Binding this site on BolA-like protein 1 from Perkinsus meant complementing a largely polar surface, where charged helical side chains lay beside a loop rich in glycine and small polar residues. An antibody had to find nonpolar contact there while replacing the hydrogen bonds of any water it displaced. All structures, and all gains, losses and neutral effects described here, were computational estimates rather than measurements.

Target sequence: MSRATYTAILRKVTDRLKPTLINIIDDSAKHASHAPMRGSDRLETHFRVEVVSDGFKGLNRVQRQKLMYSILSEEMDSNPGGTVHALSMSCKTPDEVNNSNH

Starting antibody Fv: VH: EVHLQQSGPELVKPGASVKMSCKTSGYTDTNYFSHWMKQSHGKSLEWIGGIQSMVDYTTYNQKFKVRATLTVGRSSSTAYMDLRSLTSEDSAVYYCVRYVPEGGHAVAVWGAGTTVTVSS VL: DIVLTQSPGSLTVSLGQRATISCRASESVTSYGTSNMHWYQQKPGQSPKLLIYRASNLQFGIPARFNGSGSGTDFALTINPVEADDVATYFCQQTRNGRKTFGGGTKLEIK

The predicted pose of the binder on its target:
């Protein structure tokens, strides 16, 4: 069905961070039992996002989260038209991923 | 039903500070933004800033950044705004705003507002 | 910040007529093809109520006689037909990059 929020996350994070990996999981169906879905299969409210980017170099975990919230500010449900209520993030550099894979 | 209970009216002198509160009831999720808006009598709204309750992320209107501080008490589901160095231009109603899921939709919930009057 | 200019400042119409309110932004409010322009209704003594989000989308529970249009920097709210319950002040709001600004408001009255 509609994936407007998913598409916005993909476009904005890709443009701003040029990731070597981006994985976006829409978990909204796991939370839909609390509310009826009217005219739509579901709203895009809960996401898990995995991002691997050199754009995170020099940033600690809190700073990376702040950068992601800044990039996705229009998608958050605190803005009209935003749908994202909960956003879980894994934000790493390529070096961090390569070292853990060794 | 989700309800935002804002602190009561404040009458203060120029140069003072006020700390306003906004307590959420009827909703237990701790992962949310709280936003603060100012409305002078008969005028439009001004956005002051927003704070995310789970992480230490704040965003401010530059006009207010020097004099406003947003904080949260996660265990009490309460957002706070401390506004300092008040002048007569700060006399206004101050709203807190929070979005919550309701019936599969994101719904804006507004407090009733805190009236601040600055007079000599 | 993006300055929003509403016109007119006040508007008086008869019941059943069309009311149109304009909002112009000092720069584009578009991000990735999405117009970050919204419309609110505020009645005396009440907090604002969202009517239209992202230029033309009707908020859940809002009557279809409210319609939003526009793109780029020029936006309009149309109420057709105007009903007695529509007496209020109307504000446009932009939220580009998560920074919020509001228009000065338009007071709608019924004659």
């Amino acid at each position: 069905m509609s994936r407007a929020t998913y598409t916005a996350i993909l476009r904005k994070v890709t443009d701003r961070l040029k990731p070597t990996l981006i994985n976006i999981i829409d978990d909204s169906a796991k939370h839909a039992s609390h509310a009826p879905m009217r005219g739509s299969d579901r709203l895009e409210t809960h996401f898990r996002v995995e991002v691997v980017s050199d754009g995170f170099k020099g940033l600690n975990r809190v700073q990376r989260q702040k950068l992601m919230y800044s990039i996705l500010s229009e998608e958050m449900d605190s803005n009209p038209g935003g749908t994202v209520h909960a956003l879980s993030m894994s934000c790493k550099t390529p070096d961090e991923v390569n070292n853990s894979n060794h | 039903e989700v309800h935002l209970q804002q602190s009561g009216p404040e009458l203060v002198k120029p140069g003072a500070s006020v700390k306003m509160s906004c307590k959420t009831s009827g909703y237990t999720d701790t992962n949310y933004f709280s936003h603060w808006m100012k409305q002078s009598h008969g005028k439009s709204l001004e956005w002051i800033g927003g704070i995310q309750s789970m992480v230490d992320y704040t965003t401010y209107n530059q006009k207010f950044k020097v004099r406003a501080t947003l904080t949260v008490g996660r265990s009490s589901s309460t957002a706070y705004m401390d506004l300092r160095s008040l002048t007569s231009e700060d006399s206004a109603v101050y709203y807190c705003v929070r979005y919550v899921p309701e019936g599969g939709h994101a719904v804006a919930v507004w407090g009733a507002g805190t009236t601040v009057t600055v007079s000599s | 910040d993006i300055v929003l200019t509403q016109s007119p400042g006040s508007l008086t119409v008869s019941l059943g007529q069309r009311a149109t309110i304009s909002c112009r932004a000092s720069e584009s409010v578009t991000s990735y093809g999405t117009s970050n322009m919204h419309w609110y209704q505020q009645k005396p003594g009440q907090s604002p109520k969202l009517l239209i989000y992202r230029a033309s989308n009707l908020q859940f529970g809002i009557p279809a006689r409210f319609n939003g249009s526009g793109s780029g920097t020029d936006f309009a709210l149309t109420i057709n037909p105007v009903e007695a319950d529509d007496v209020a002040t109307y504000f446009c709001q932009q939220t580009r990059n998560g920074r919020k600004t509001f228009g000065g408001g338009t007071k709608l009255e019924i004659k």

Residues were numbered sequentially along each chain. In the starting model, heavy-chain F33, Q52, V55 and Y57 surrounded target Y69, while the light chain engaged target R11, K12, D15, E74 and P80. Each mutant was made from the running best and compared with it.

Heavy-chain Y99F with light-chain Y32D was predicted to weaken binding greatly, and the mutant was discarded. Heavy-chain Y99 in CDR-H3 had rested against target D77 and S78, while light-chain Y32 in CDR-L1 had covered target R11, K12 and D15 and hydrogen-bonded to D15. The mutant could not be placed reliably. An aspartate near target D15 may have been repelled, although the two mutations were not separated.

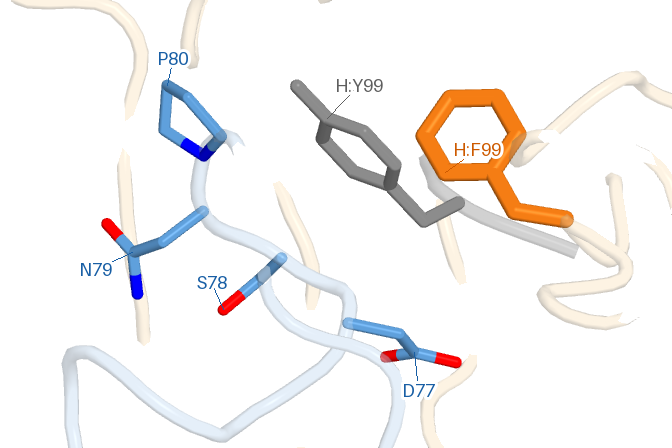
Heavy-chain Y99F near target D77 to P80, with the old side chain in gray, the new one in orange and target residues in blue. These views use one predicted model apiece and draw its polar contacts as dashes; the text goes by what most predictions agree on, which may be fewer bonds.

Heavy-chain H35Y with light-chain G98R was classed as strongly affinity-reducing in the predictions and was rejected. Heavy-chain H35 had only grazed target S78, whereas the backbone of light-chain G98 in CDR-L3 had hydrogen-bonded to target S73. No dependable complex emerged. Both replacements added bulk, so crowding at either position was plausible.

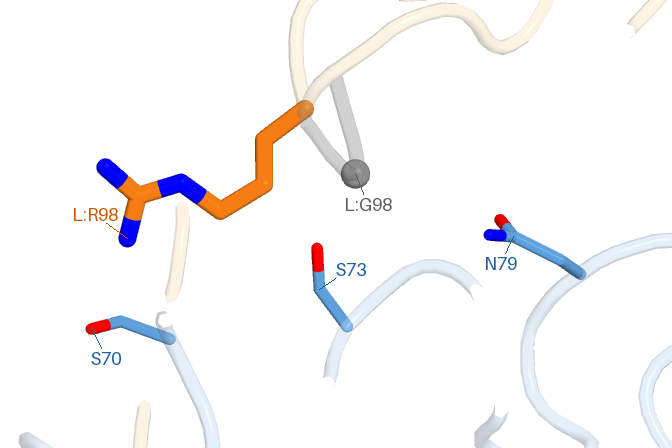
Light-chain G98R beside target S70, S73 and N79.

Where heavy-chain Y57F/P101Y was introduced, predicted affinity climbed, and this mutant became the running best. F57 in CDR-H2 kept the tyrosine's contacts with target K66 and Y69, suggesting that the hydroxyl was dispensable. P101 in CDR-H3 had met only target H85, but Y101 also reached L43 and T45 and hydrogen-bonded to the T83 backbone. Light-chain K100 gained a bond to the target S78 backbone. The longer reach of tyrosine offered the likelier explanation, though it was not tested alone.

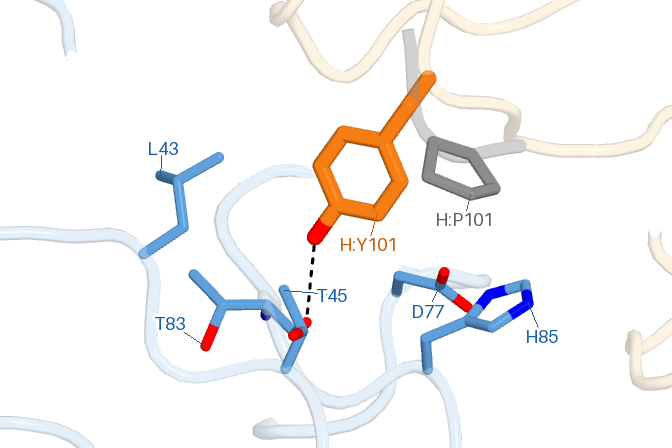
Heavy-chain P101Y among target L43, T45, T83 and H85.

In the light-chain Y53R/F60L mutant, predicted recognition of the target was far poorer, and neither mutation was kept. Framework residue Y53 had lain across target P80 and G81. Arginine retained P80 and formed a salt bridge with target D41 but lost G81, while L60 gave up a marginal contact with target R38. The antibody shifted, breaking the bonds from light-chain R54 and K100 to target E74 and N79, respectively. New ion pairing evidently did not compensate.

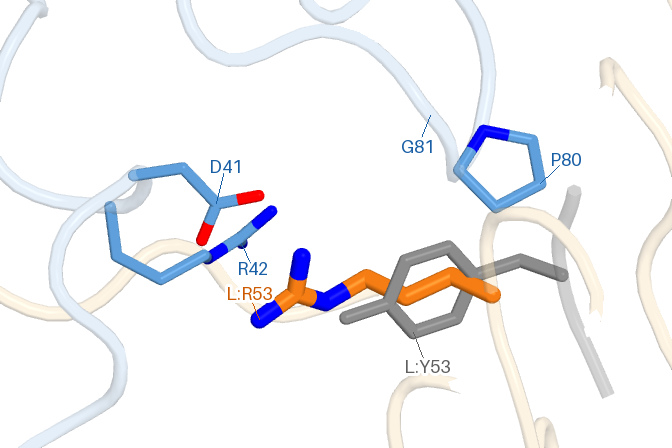
Light-chain Y53R near target D41, R42, P80 and G81.

When heavy-chain G103L and light-chain G98H were put into the binder, modelled affinity fell sharply, and the pair was dropped. Heavy-chain G103 had brushed target P36, and light-chain G98 had supplied the backbone bond to target S73. The binding orientation was unresolved. Glycine fits spaces and backbone angles that other residues cannot, and either position may have depended on this.

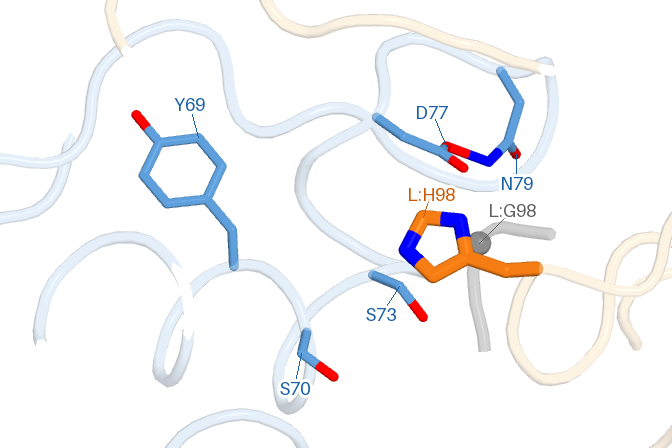
Light-chain G98H near target Y69, S70, S73 and N79.

Predicted affinity following heavy-chain Y99F with light-chain N97K turned out lower, leaving the running best unchanged. Heavy-chain F99 still lay along target D77 to N79 and added P80, and light-chain K97 kept the backbone bonds to target S73 and E74. However, the antibody moved, and heavy-chain Y101 and light-chain R54 lost their bonds to the backbone of target T83 and E74, respectively. The cost thus appeared to arise away from the mutated residues.

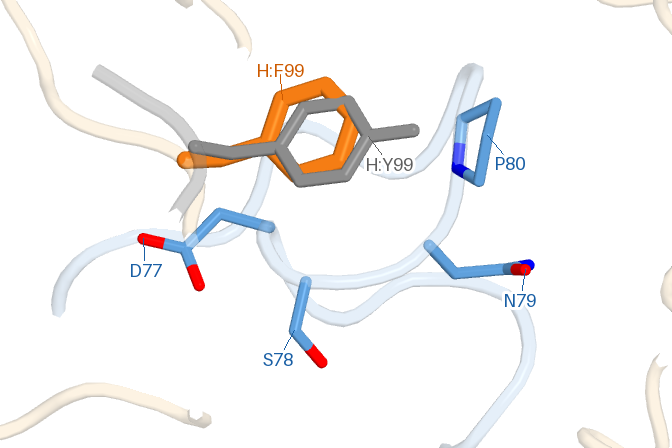
Heavy-chain Y99F alongside target D77, S78, N79 and P80.

Light-chain S31G/Y32I was expected to weaken binding and was not retained. Glycine removed the hydrogen bond from S31 to target E74. Isoleucine contacted target A8, R11 and K12 but no longer touched or bonded to D15, and light-chain R96 came near the like-charged target K12. Leaving acidic side chains without their hydrogen-bond donors probably outweighed the new nonpolar contact.

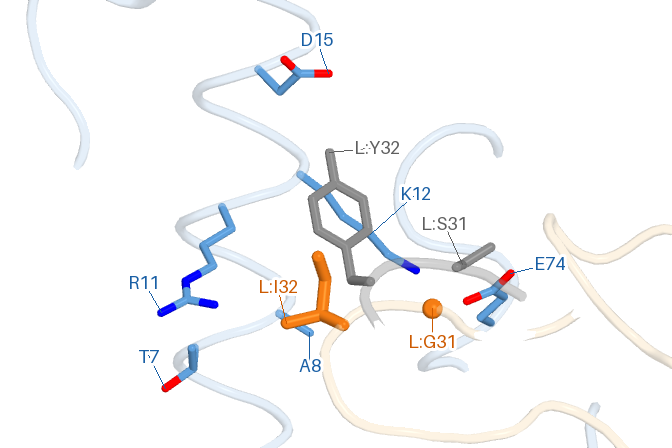
Light-chain S31G/Y32I near target A8, R11, K12, D15 and E74.

The predictions marked heavy-chain Y99H/G103F as strongly affinity-reducing, and it was set aside. Y99 had lined target D77 to N79, and G103 had lain at the edge of target P36. With no trustworthy model of the complex, the cause remained uncertain. A smaller, more polar ring at 99 or added bulk at 103 could have been responsible.

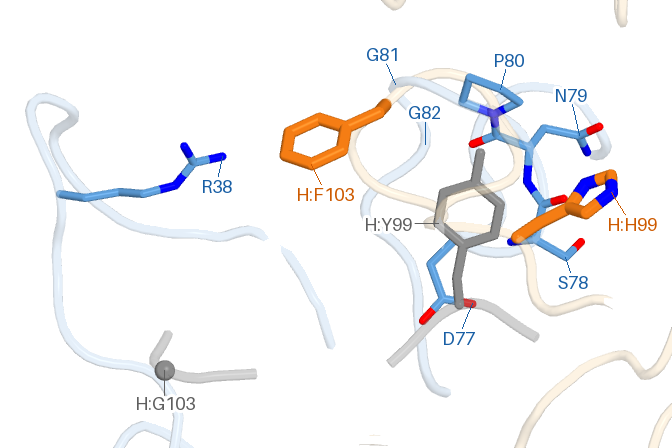
Heavy-chain Y99H/G103F, overlaid on the earlier design's pose, near target R38 and D77 to G82.

Where heavy-chain D56G/V107K was made, computed affinity rose, and both mutations were carried forward. Neither original residue had contacted the target consistently. G56 in CDR-H2 only skimmed target K66 and K107 in CDR-H3 stayed out of contact, although heavy-chain F57 now reached target S70. These contacts explained little, and an indirect effect on loop shape or net charge was possible.

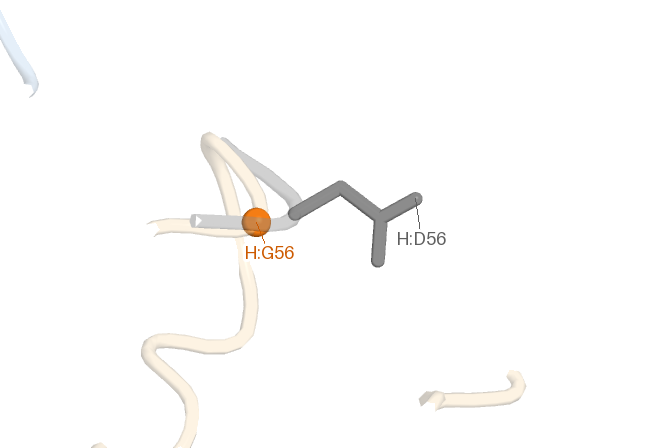
Heavy-chain D56G, with the earlier binder overlaid on the new pose and no target residue close enough to be drawn.

In the heavy-chain Y99F/Y101E mutant, modelled recognition was poorer, and the running best stood. F99 reproduced the tyrosine's contacts with target D77 to P80. Y101 had by now settled against target M37, L43 and T45, of which glutamate kept only L43. A short, charged side chain seemed a poor match for this partly nonpolar patch, although the missing hydroxyl at 99 could also have contributed.

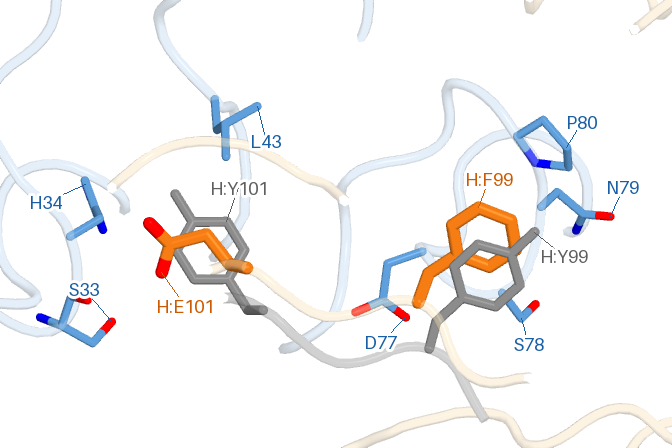
Heavy-chain Y99F/Y101E near target H34, L43 and D77 to P80.

When heavy-chain Y101T and light-chain Y53L were introduced, predicted affinity dropped steeply, and both were discarded. Threonine lost target M37 and T45 and only glanced off L43, G82 and T83. Leucine preserved the contacts with target P80 and G81, but light-chain R54 lost its bond to the target E74 backbone. Both mutations removed a broad aromatic face, with the more visible loss at heavy-chain 101.

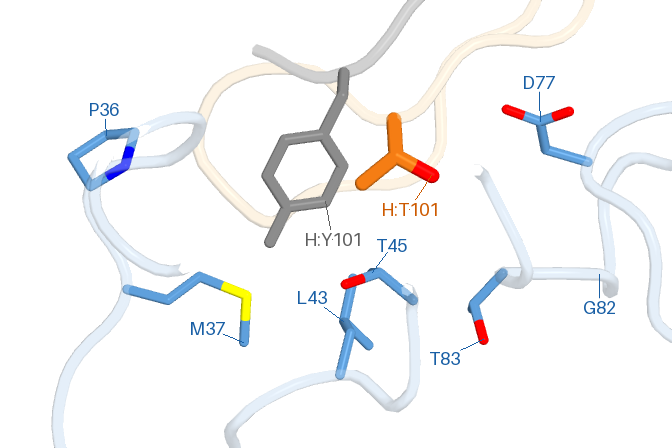
Heavy-chain Y101T near target M37, L43, T45, G82 and T83.

Computed affinity following heavy-chain Y101R with light-chain N36S was much lower, and the mutant was rejected. Arginine left target M37, L43 and T45 for faint contacts with D41, D77, G82 and T83, suggesting that length could not substitute for a ring. Light-chain S36 in CDR-L1 still hydrogen-bonded to target E74, as asparagine had, but light-chain S31 no longer did, and light-chain Y32 drew back from target D15.

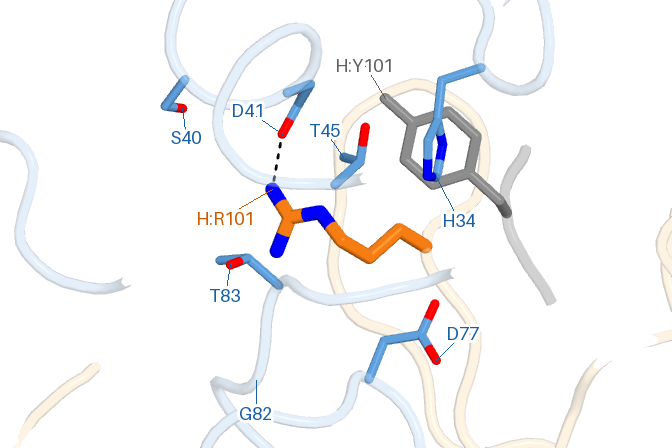
Heavy-chain Y101R near target D41, T45, D77, G82 and T83.

Light-chain Y53Q/T95E was predicted to weaken binding severely and was not adopted. Glutamine bonded to the target P80 backbone but lost G81. In CDR-L3, T95 had touched target N79, and glutamate extended to P80 and bonded to the backbone of G81 and G82. Meanwhile, light-chain Y32 lost its hold on target D15. The added hydrogen bonds may not have repaid that loss and the cost of stripping water from a carboxylate.

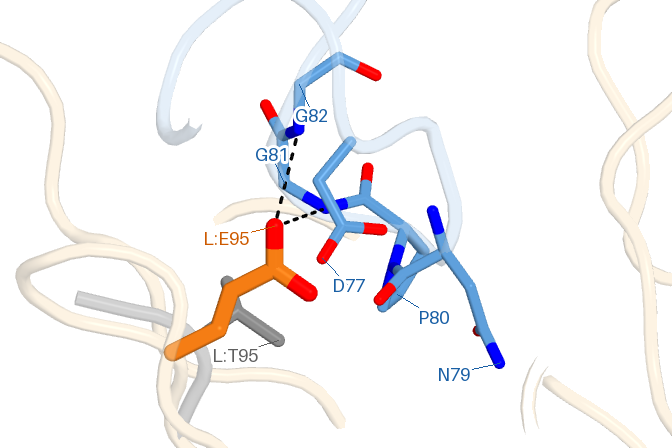
Light-chain T95E near target D77 and N79 to G82, with the earlier binder overlaid on the new pose.

Heavy-chain S34M/A106K was computed to be affinity-enhancing and became the running best. Position 34 in CDR-H1 made no lasting target contact before or after. A106 in CDR-H3 had barely reached target L43 and G82, whereas lysine lay against D77 and hydrogen-bonded to the backbone of D77, N79 and G82. Its ammonium group plausibly suited the loop's carbonyl oxygens. Heavy-chain Y101 also exchanged target T45 for R42 and bonded to D77. An indirect contribution from M34 could not be excluded.

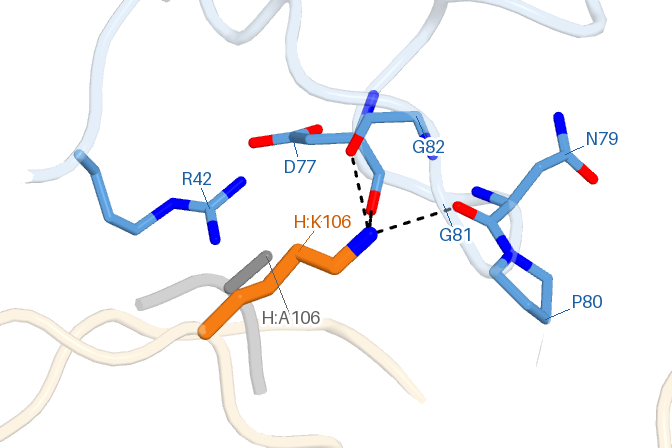
Heavy-chain A106K beside target R42, D77 and N79 to G82.

Where light-chain N36R/K100F was made, predicted affinity was roughly preserved, and the running best was retained. Arginine replaced a hydrogen bond to target E74 with salt bridges to E74 and E75, but approached the positive target K12. Phenylalanine touched target N79 but forfeited the lysine's bonds to S78 and N79. Gains and losses may have cancelled.

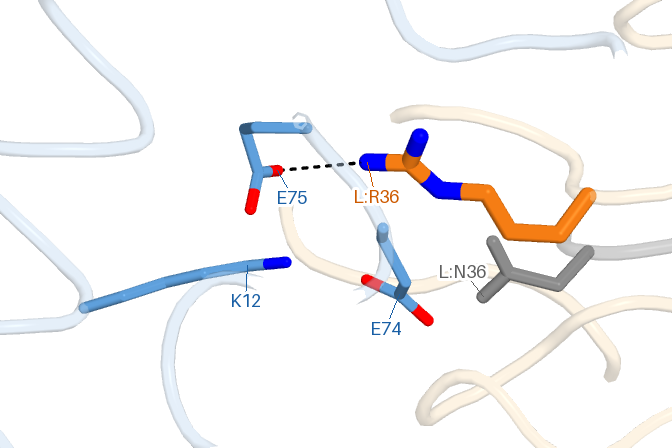
Light-chain N36R near target K12, E74 and E75.

In the mutant combining heavy-chain M54K with light-chain N36R, modelled recognition was essentially intact, and neither mutation was carried forward. Heavy-chain position 54 in CDR-H2 stayed clear of the target with either side chain. Light-chain R36 again paired with target E74 while sitting near K12, so repulsion may have offset the attraction.

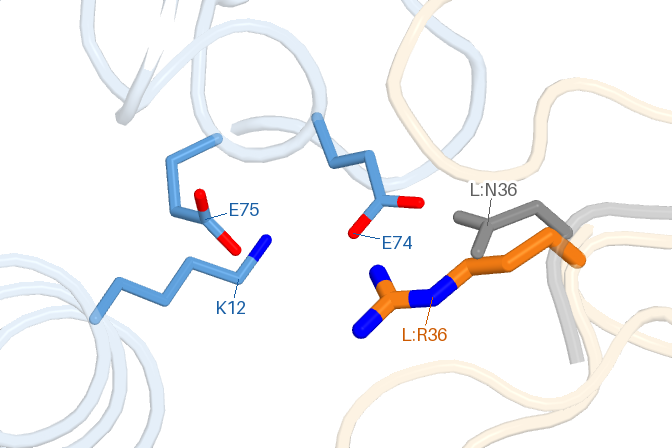
Light-chain N36R with target K12, E74 and E75.

When light-chain N36R/Q59A was put into the binder, expected affinity fell sharply, and the mutant was discarded. R36 formed salt bridges with target E74 and E75 and bonded to the backbone of E74 and G81, while position 59 in CDR-L2 had no persistent contact in either form. Heavy-chain Y101 lost target H85 and its bond to D77. Because N36R had been tolerated in other pairings, Q59A or the combination was suspect, but the contacts did not clearly explain the size of the decline.

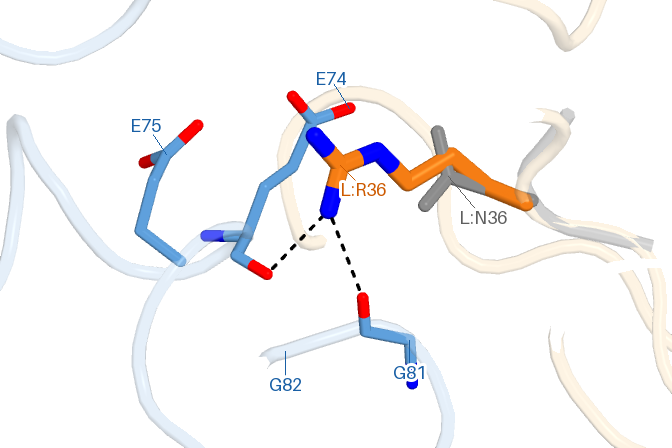
Light-chain N36R near target E74, E75, G81 and G82, with the earlier binder overlaid on the new pose.

The best design overall carried heavy-chain S34M/D56G/Y57F/P101Y/A106K/V107K with the original light chain. Its interface was modelled with confidence, and it was predicted to bind far better than the starting antibody.

Final antibody Fv: VH: EVHLQQSGPELVKPGASVKMSCKTSGYTDTNYFMHWMKQSHGKSLEWIGGIQSMVGFTTYNQKFKVRATLTVGRSSSTAYMDLRSLTSEDSAVYYCVRYVYEGGHKKAVWGAGTTVTVSS VL: DIVLTQSPGSLTVSLGQRATISCRASESVTSYGTSNMHWYQQKPGQSPKLLIYRASNLQFGIPARFNGSGSGTDFALTINPVEADDVATYFCQQTRNGRKTFGGGTKLEIK

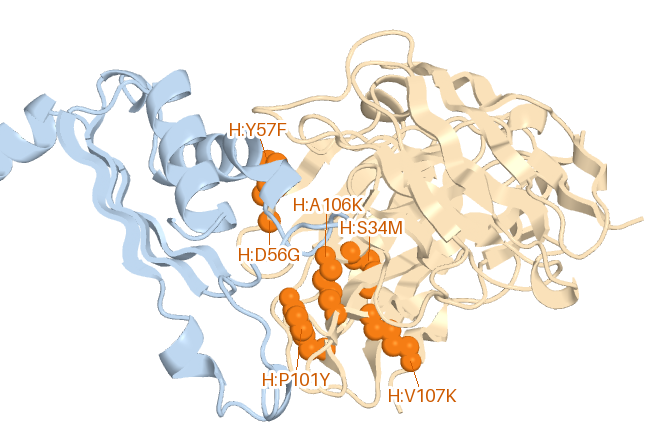
The final complex, with the target in pale blue, the binder in pale orange and side chains that differ from the start as orange spheres.

Within the limits of paired mutations, the predictions favored aromatic surface at heavy-chain 33 and 57 around target Y69, and tyrosine at heavy-chain 101 between target M37, R42, D77 and H85. On the target loop from D77 to G82, they favored lysine at heavy-chain 106 to engage the backbone, with tyrosines at heavy-chain 99 and light-chain 53 lying against it. The acidic helical residues were best served by neutral donors, namely light-chain Y32 for target D15 and light-chain S31 and N36 for target E74, where arginine at 36 brought no net gain. The predictions disfavored mutants that replaced the tyrosines at heavy-chain 99 and 101 or light-chain 32 and 53, enlarged heavy-chain G103 or light-chain G98, or gained charged contacts at the expense of established hydrogen bonds.